# Editing a nanobody against a Thermococci GTP-binding protein

The nanobody covers a surface of strands and loops on a GTP-binding protein from Thermococci. One part is a hydrophobic patch rich in aromatic rings and prolines, and another is an exposed strand edge with acidic residues nearby. All structures and effects on binding described here are computed by a structure prediction model, not measured in a laboratory.

Target sequence: MKRIKLGHHYYYVVTPDDLSTRKFRGKNIVLEGVVEDKPLVEFLPMELPSWRTTFKIHGFSVEFAGSPCVGKGDTVKVYGRFVGDGIIATAIETERAIFTTEE

Starting nanobody: EVQLLESGGGEVQPGGSLRLSCAASGFPLSSADNSWYRQAPGKQREWVSTILSDGTTYYAESVKGRFTISRDNAKNTLYLQMSSLRAEDTAVYYCATRRRVTDGRFIRWATYWGQGTLVTVKP

Structure prediction before any mutation:
């Protein structure tokens, strides 16, 4: 199973089919997909980071602490921890940039 | 080098006013989201107010109508004007800034904190 490094972490390179099993629950993964709907961008002042963005790829929810420049129809790579029905993202890679939650 | 230096804290009577300042160096405040937080002894840090890079302001419900956040871009200084102060406003007040930093293709949020300034509202 291939892993790639981004920043200080390693991520299993997966497909949507790989995530239909329990094998990757709790693991750091990277999944490529198309942003399905207009991302929900919320200001959450009580915690840091203050912004949170939510969207879906391949039916999986993605939660990112920040405000990446992504929209419906964009192809992205999502780096994060797989939690069964979603991904707690640590990075969002677009064609032009890689947005990270590192603070 | 990024630095945030708070000042303006002190003792004040109930109903009084104070103006806190946060002088920033190493980056323009206008390029960042700038916030005030406070922490009373034995309590968790509490968000007070934010001014975004575009000038939009937000306030916690507990301070709406009493506190005003502002930014002087020429002086690169963030302010918190506090009025109608109450005992529950006693805390160490921190300025914080969140800015995007770029390193090659990577864009990350960086959060910087000041060291804090004590505000005491006397009984």
């Amino acid at each position: 199973m291939k892993r790639i490094k981004l920043g200080h972490h390693y991520y299993y390179v997966v497909t949507p089919d790989d995530l239909s099993t329990r094998k990757f629950r709790g693991k750091n993964i990277v999944l490529e997909g198309v942003v399905e709907d207009k991302p929900l961008v919320e200001f959450l002042p009580m915690e840091l980071p203050s912004w949170r963005t939510t969207f879906k790829i391949h039916g999986f929810s993605v939660e990112f602490a920040g405000s990446p420049c992504v929209g419906k129809g964009d192809t992205v790579k999502v780096y994060g921890r797989f939690v069964g029905d979603g991904i707690i993202a640590t990075a969002i890679e677009t064609e032009r940039a890689i947005f990270t939650t590192e603070e | 080098e990024v630095q945030l230096l708070e000042s303006g804290g002190g003792e004040v009577q109930p109903g009084g006013s104070l103006r806190l300042s946060c002088a920033a160096s190493g980056f323009p405040l206008s390029s960042a989201d700038n916030s005030w937080y406070r922490q009373a002894p034995g309590k968790q840090r509490e968000w007070v107010s934010t001014i975004l890079s575009d000038g939009t302001t937000y306030y916690a419900e507990s301070v709406k109508g009493r506190f005003t956040i502002s930014r002087d871009n020429a002086k690169n200084t963030l302010y918190l004007q506090m009025s109608s102060l109450r005992a529950e406003d006693t805390a160490v007040y921190y300025c914080a800034t969140r800015r995007r930093v770029t390193d090659g293709r990577f864009i990350r949020w960086a959060t910087y904190w000041g060291q804090g300034t004590l505000v005491t509202v006397k009984p």

Numbering is sequential along each chain and follows no antibody scheme. The nanobody's framework and its CDR1 and CDR2 loops meet the target's patch between Phe43 and Trp51, while CDR3 pairs with the target strand from Ile98 to Thr100. Each round edits the working design, the best sequence so far, and is compared with it.

## Round 1: I107Y

I107Y ranks worse and is dropped. In CDR3, Ile107 rests against target Ala97 and Phe99 and forms backbone hydrogen bonds with target Ile98 and Thr100. Tyrosine keeps all of these, so the contacts do not explain the decline.

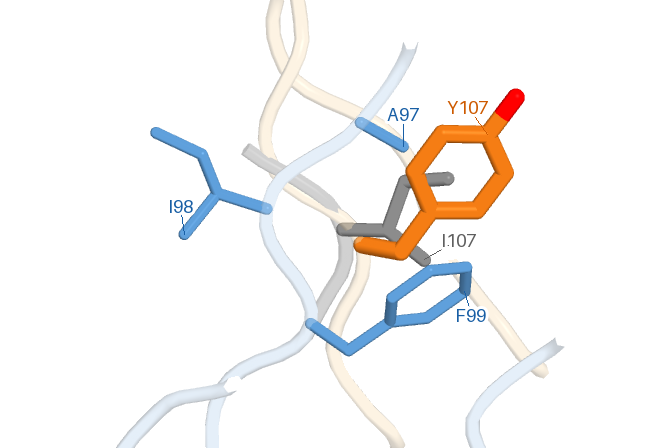
I107Y beside target Ala97, Ile98 and Phe99, with the old side chain gray, the new one orange and target residues blue. Only one of the repeated predictions is pictured each time, with dashes for its possible hydrogen bonds; the description keeps to bonds found in a majority of the models.

## Round 2: I107L

I107L is predicted to be damaging. Where isoleucine pairs with the target strand, the leucine variant cannot be placed with confidence. Isoleucine branches close to the backbone and favors an extended strand, a preference that leucine may supply less well here.

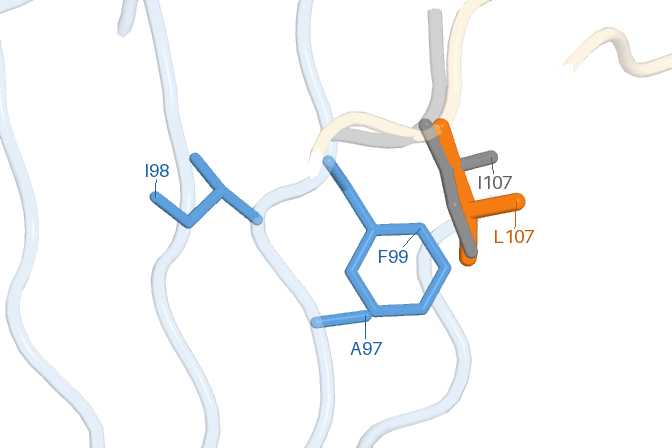
I107L with target Ala97, Ile98 and Phe99.

## Round 3: R100E+F106G

R100E+F106G ranks far worse. In the working design's CDR3, Arg100 hydrogen-bonds to target Ser67, and Phe106 lies against target Leu6, Ile98 and Thr100. Reversing a charge while removing a ring leaves no reliable complex to inspect, and the two effects cannot be separated.

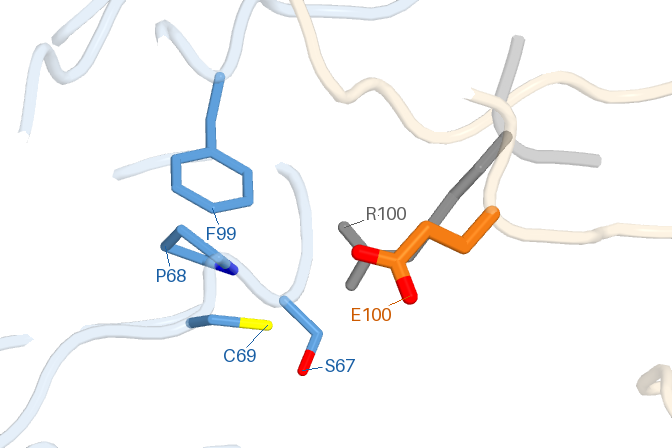
R100E near target Ser67, Pro68, Cys69 and Phe99.

## Round 4: D33V+R100H

D33V+R100H is predicted to be tolerated, but without a gain it is not kept. In CDR1, Asp33 hydrogen-bonds to target Trp51, whereas valine leans on target Phe43. His100 only grazes target Ser67, losing arginine's hydrogen bonds. New contacts elsewhere, including binder Tyr58 against target Pro45, may compensate.

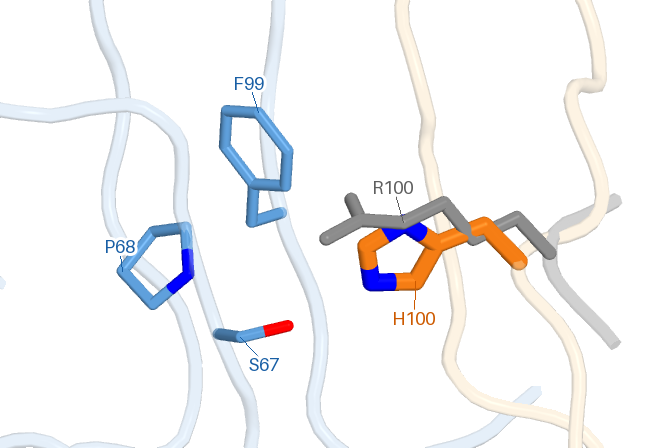
R100H alongside target Ser67, Pro68 and Phe99.

## Round 5: R98G

R98G leaves the ranking about the same. Arg98 in CDR3 sits against target Pro49, while glycine makes no lasting contact. Binder Arg108 and Thr111 now reach target Glu103 and Leu48, respectively. The long, charged side chain appears dispensable, though it stays in the working design.

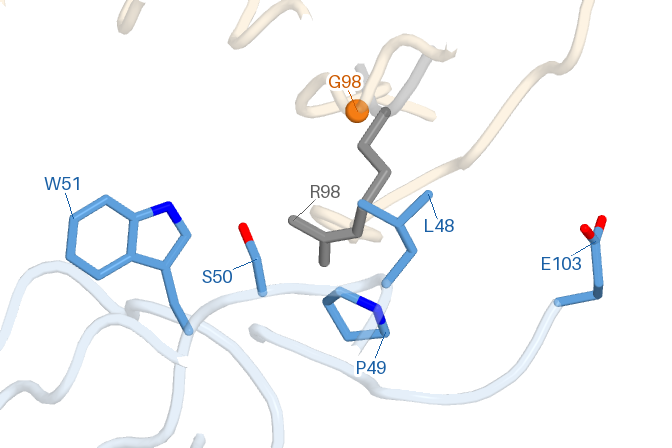
R98G facing target Leu48, Pro49, Ser50 and Trp51.

## Round 6: R98Y

R98Y is also predicted to be tolerated and is not adopted. Tyrosine retains arginine's contact with target Pro49 and extends to target Trp51. An aromatic ring suits such neighbors, yet touching more of the target brings no evident benefit.

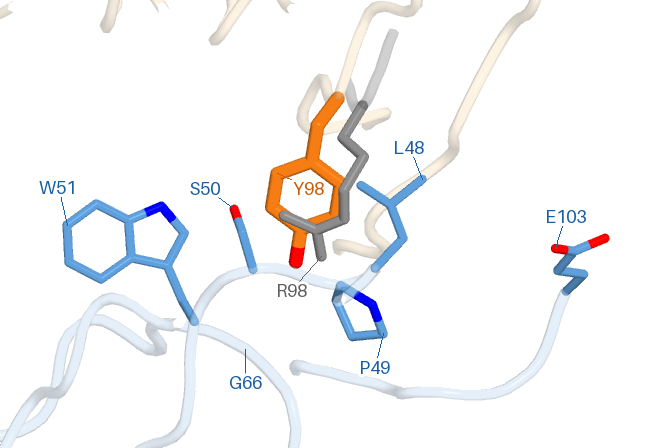
R98Y with the target segment from Leu48 to Trp51.

## Round 7: D33L+R105L

D33L+R105L ranks about level with the working design, which stands. Leu33 exchanges the hydrogen bond to target Trp51 for packing against target Phe43. In CDR3, Arg105 forms a salt bridge with target Glu93, bonds to the backbones of target Thr94 and Ile98, and lies against Ile98. Leucine keeps only the backbone bond to Ile98. New hydrogen bonds from binder Trp47 and Thr50 to the target's Pro45 backbone may offset the losses.

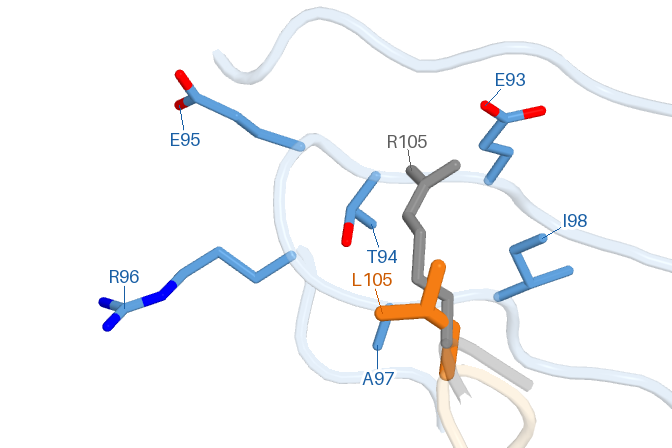
R105L beside target residues Glu93 through Ile98.

## Round 8: A32L+R105I

A32L+R105I is predicted to be damaging. Neither alanine nor leucine at CDR1 position 32 holds a contact with the target. Ile105 preserves the packing and backbone bond with target Ile98 but loses arginine's links to Glu93 and Thr94. That loss is a plausible cause, although an indirect effect of Leu32 remains possible.

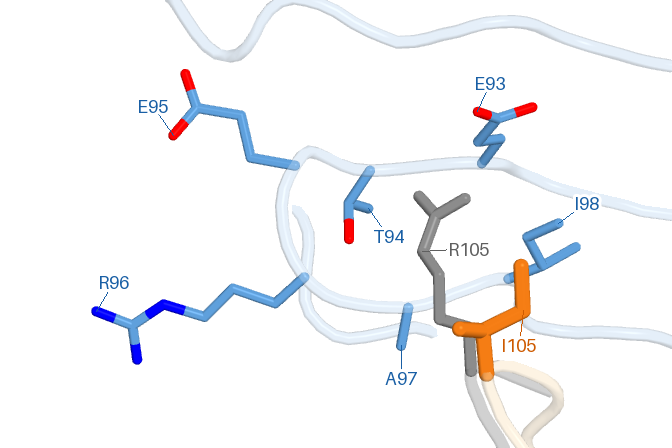
R105I and target residues Glu93 through Ile98.

## Round 9: L52Y

With L52Y, the design ranks far worse. Leu52 in CDR2 nestles against target Trp51, and the tyrosine variant has no trustworthy placement. A larger, rigid ring may crowd this part of the interface.

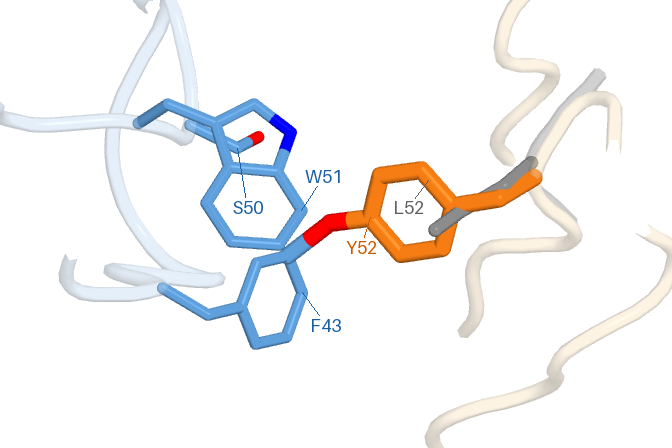
L52Y near target Phe43, Ser50 and Trp51.

## Round 10: R98V

R98V is predicted to be advantageous and enters the working design. Arginine's packing against target Pro49 gives way to a light touch on Leu48 and Pro49. Framework Trp47 gains contact with target Phe43, while binder Arg100 loses its bond to the target's Ser67 backbone. Since glycine and tyrosine are neutral here, a compact, branched side chain may help by supporting the shape of CDR3.

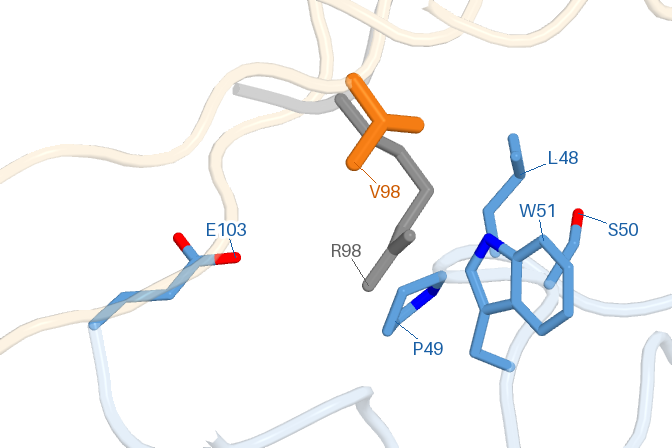
R98V opposite target Leu48, Pro49, Ser50 and Trp51.

## Round 11: D33T

D33T makes little difference to the ranking and is set aside. Threonine merely brushes target Trp51, where aspartate forms a hydrogen bond, and binder Trp47 gains packing against target Met46. As in the paired edits at position 33, that bond seems expendable.

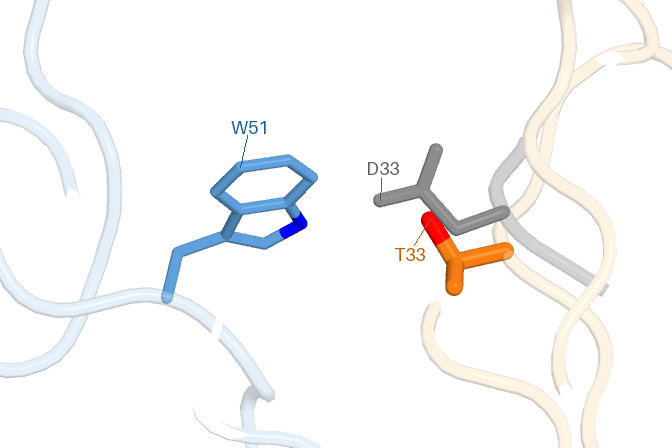
D33T next to target Trp51.

## Round 12: L52G

L52G ranks better and is carried forward. Glycine gives up leucine's packing against target Trp51 and has no stable contact of its own, but binder Val98 now settles against target Pro49. Given the result with tyrosine, less bulk at position 52 may let the nanobody seat more comfortably.

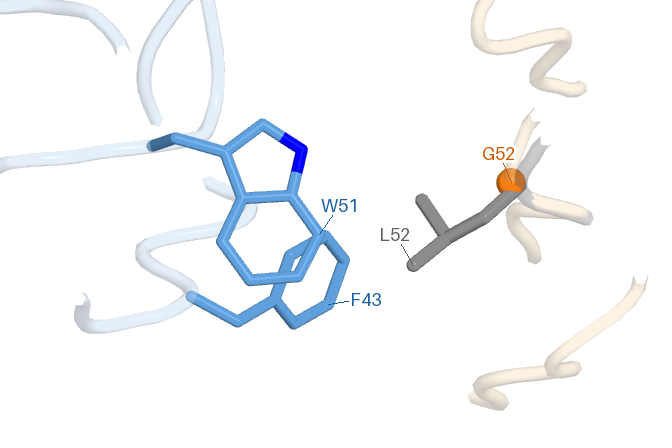
L52G with target Phe43 and Trp51.

## Round 13: R100W

R100W is predicted to be tolerated, leaving the working design unchanged. By now Arg100 only skims target Cys69 and Phe99, whereas tryptophan presses against Ser67 and Phe99. Binder Trp109 loses its own packing with Phe99 while gaining a backbone bond to target Thr100, so the gains and losses may cancel.

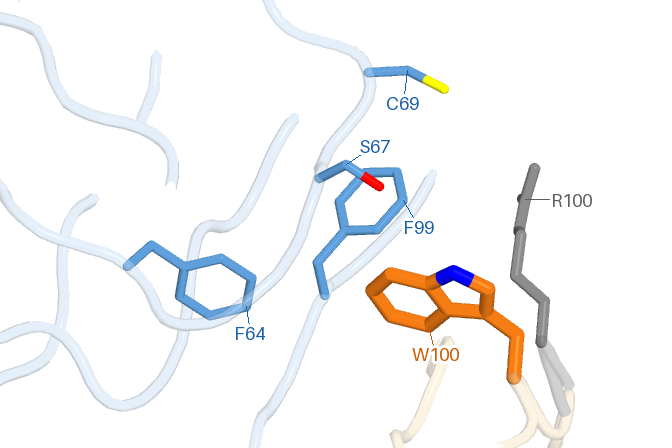
R100W among target Phe64, Ser67, Cys69 and Phe99.

## Round 14: R105S

R105S is predicted to be severely damaging. Serine loses arginine's salt bridge to target Glu93 and its packing and backbone bond with target Ile98, and the nanobody adopts a different pose. Leucine is tolerated here alongside D33L, so charge is unlikely to be the whole explanation. A larger side chain may also help keep the strands paired.

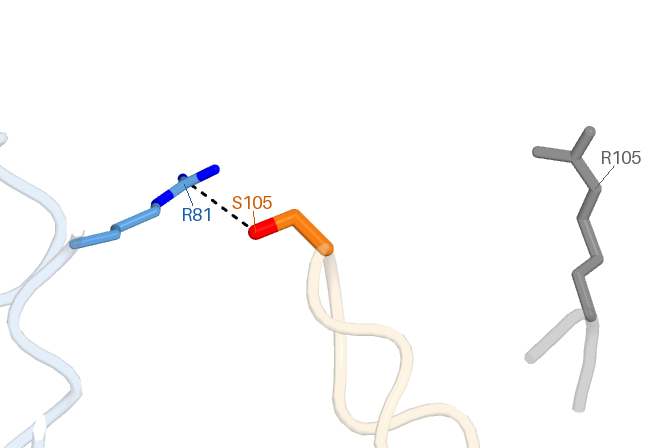
R105S with target Arg81, the old binder laid onto the new pose.

## Round 15: F106A

F106A ranks about the same and is not retained. Phenylalanine covers target Leu6, Ile98 and Thr100, while alanine scarcely reaches Ile98. Binder Ile107 loses contact with target Ala97, and binder Trp109 gains a backbone bond to Thr100. Strand pairing may matter more here than the ring does.

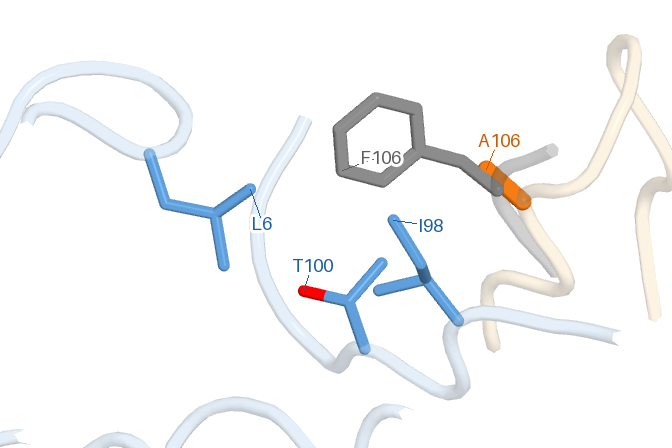
F106A beside target Leu6, Ile98 and Thr100.

## Round 16: S31R+D33T

S31R+D33T is predicted to be advantageous, and both CDR1 edits join the working design. Position 31 has no persistent target contact before or after. Thr33 replaces the hydrogen bond to target Trp51 with packing against Phe43, which suits its methyl group, and binder Arg105 gains a bond to the target's Glu95 backbone. D33T alone is neutral in round 11, but with Leu52 still present, so neither edit can take sole credit.

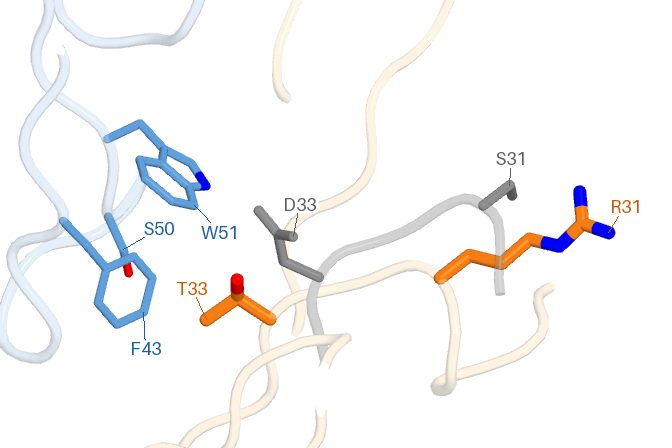
S31R+D33T with target Phe43, Ser50 and Trp51.

## Round 17: V98L+I107V

V98L+I107V ranks worse. Binder Leu98 keeps valine's contacts with target Leu48 and Pro49 and adds Ser50. Val107 maintains the strand pairing and the contact with target Phe99 but no longer reaches Ala97. Either extra bulk at position 98 or lost packing at 107 could be responsible.

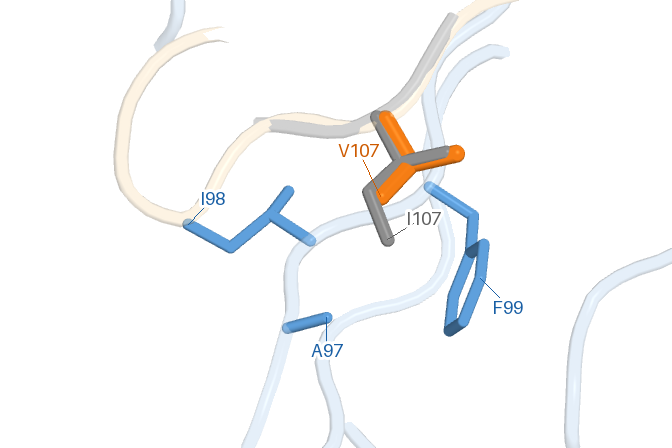
I107V alongside target Ala97, Ile98 and Phe99.

## Round 18: A96D+R105D

A96D+R105D is predicted to be highly damaging. Ala96, at the base of CDR3, lightly touches target Leu48, and Arg105 engages target Glu93 and the backbone beyond it. The variant gives no dependable pose. Asp96 could bring charge into hydrophobic surroundings, and Asp105 could repel Glu93, but neither effect is isolated.

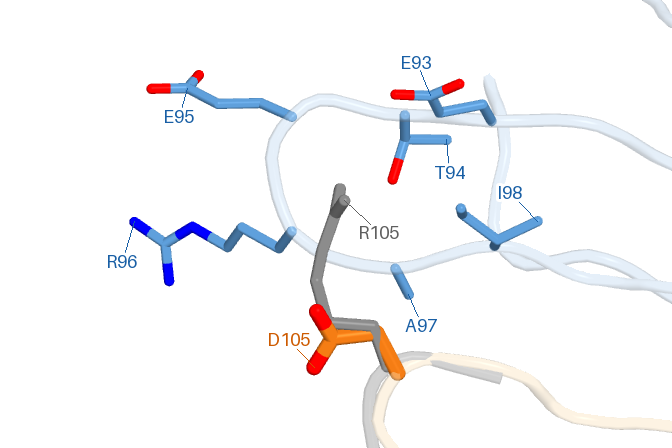
R105D near target residues Glu93 through Ile98.

## Round 19: S35M+R105K

S35M+R105K ranks worse. In CDR1, Ser35 has glancing contact with target Pro45 and Leu48. Methionine packs against Leu48, but binder Val98 loses its contact there. Lys105, though still positive, keeps only the backbone bond to target Ile98, perhaps because it lacks arginine's broad hydrogen-bonding group. Either edit may contribute to the decline.

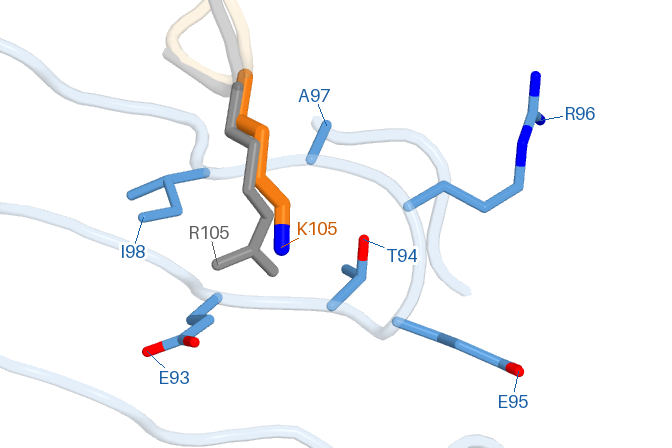
R105K with target residues Glu93 through Ile98.

## The final design and what this target wants

The best design is that of round 16, carrying S31R+D33T+L52G+R98V. It ranks far better than the starting nanobody, and its interface is predicted with confidence.

Final sequence: EVQLLESGGGEVQPGGSLRLSCAASGFPLSRATNSWYRQAPGKQREWVSTIGSDGTTYYAESVKGRFTISRDNAKNTLYLQMSSLRAEDTAVYYCATVRRVTDGRFIRWATYWGQGTLVTVKP

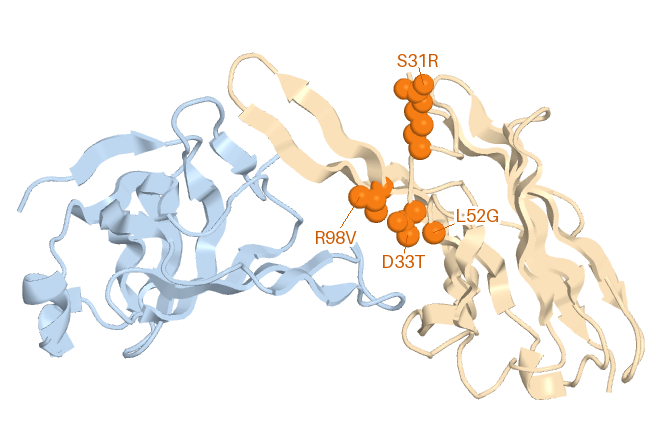
The whole final complex, with the target pale blue, the binder pale orange and side chains that differ from the start as orange spheres.

Along the strand edge, the predictions favor a CDR3 whose backbone pairs with target Ile98 and Thr100. They prefer isoleucine at binder position 107, against target Ala97 and Phe99, and arginine at 105, reaching target Glu93 and the neighboring backbone. Binder Trp109 adds broad aromatic packing, while positions 100 and 106 are more forgiving.

Over the hydrophobic patch, binder Tyr37, Trp47, Thr50, Tyr58 and Trp113 cover the target from Phe43 to Leu48 in the model, though their replacement is untested. Around them the predictions favor compact side chains: valine at 98, glycine at 52, and threonine at 33 in company with Arg31.

The predictions argue against tyrosine at binder position 52, leucine or tyrosine at 107, and serine at 105. Adding acidic residues to CDR3 also looks unfavorable, although that evidence comes only from paired edits.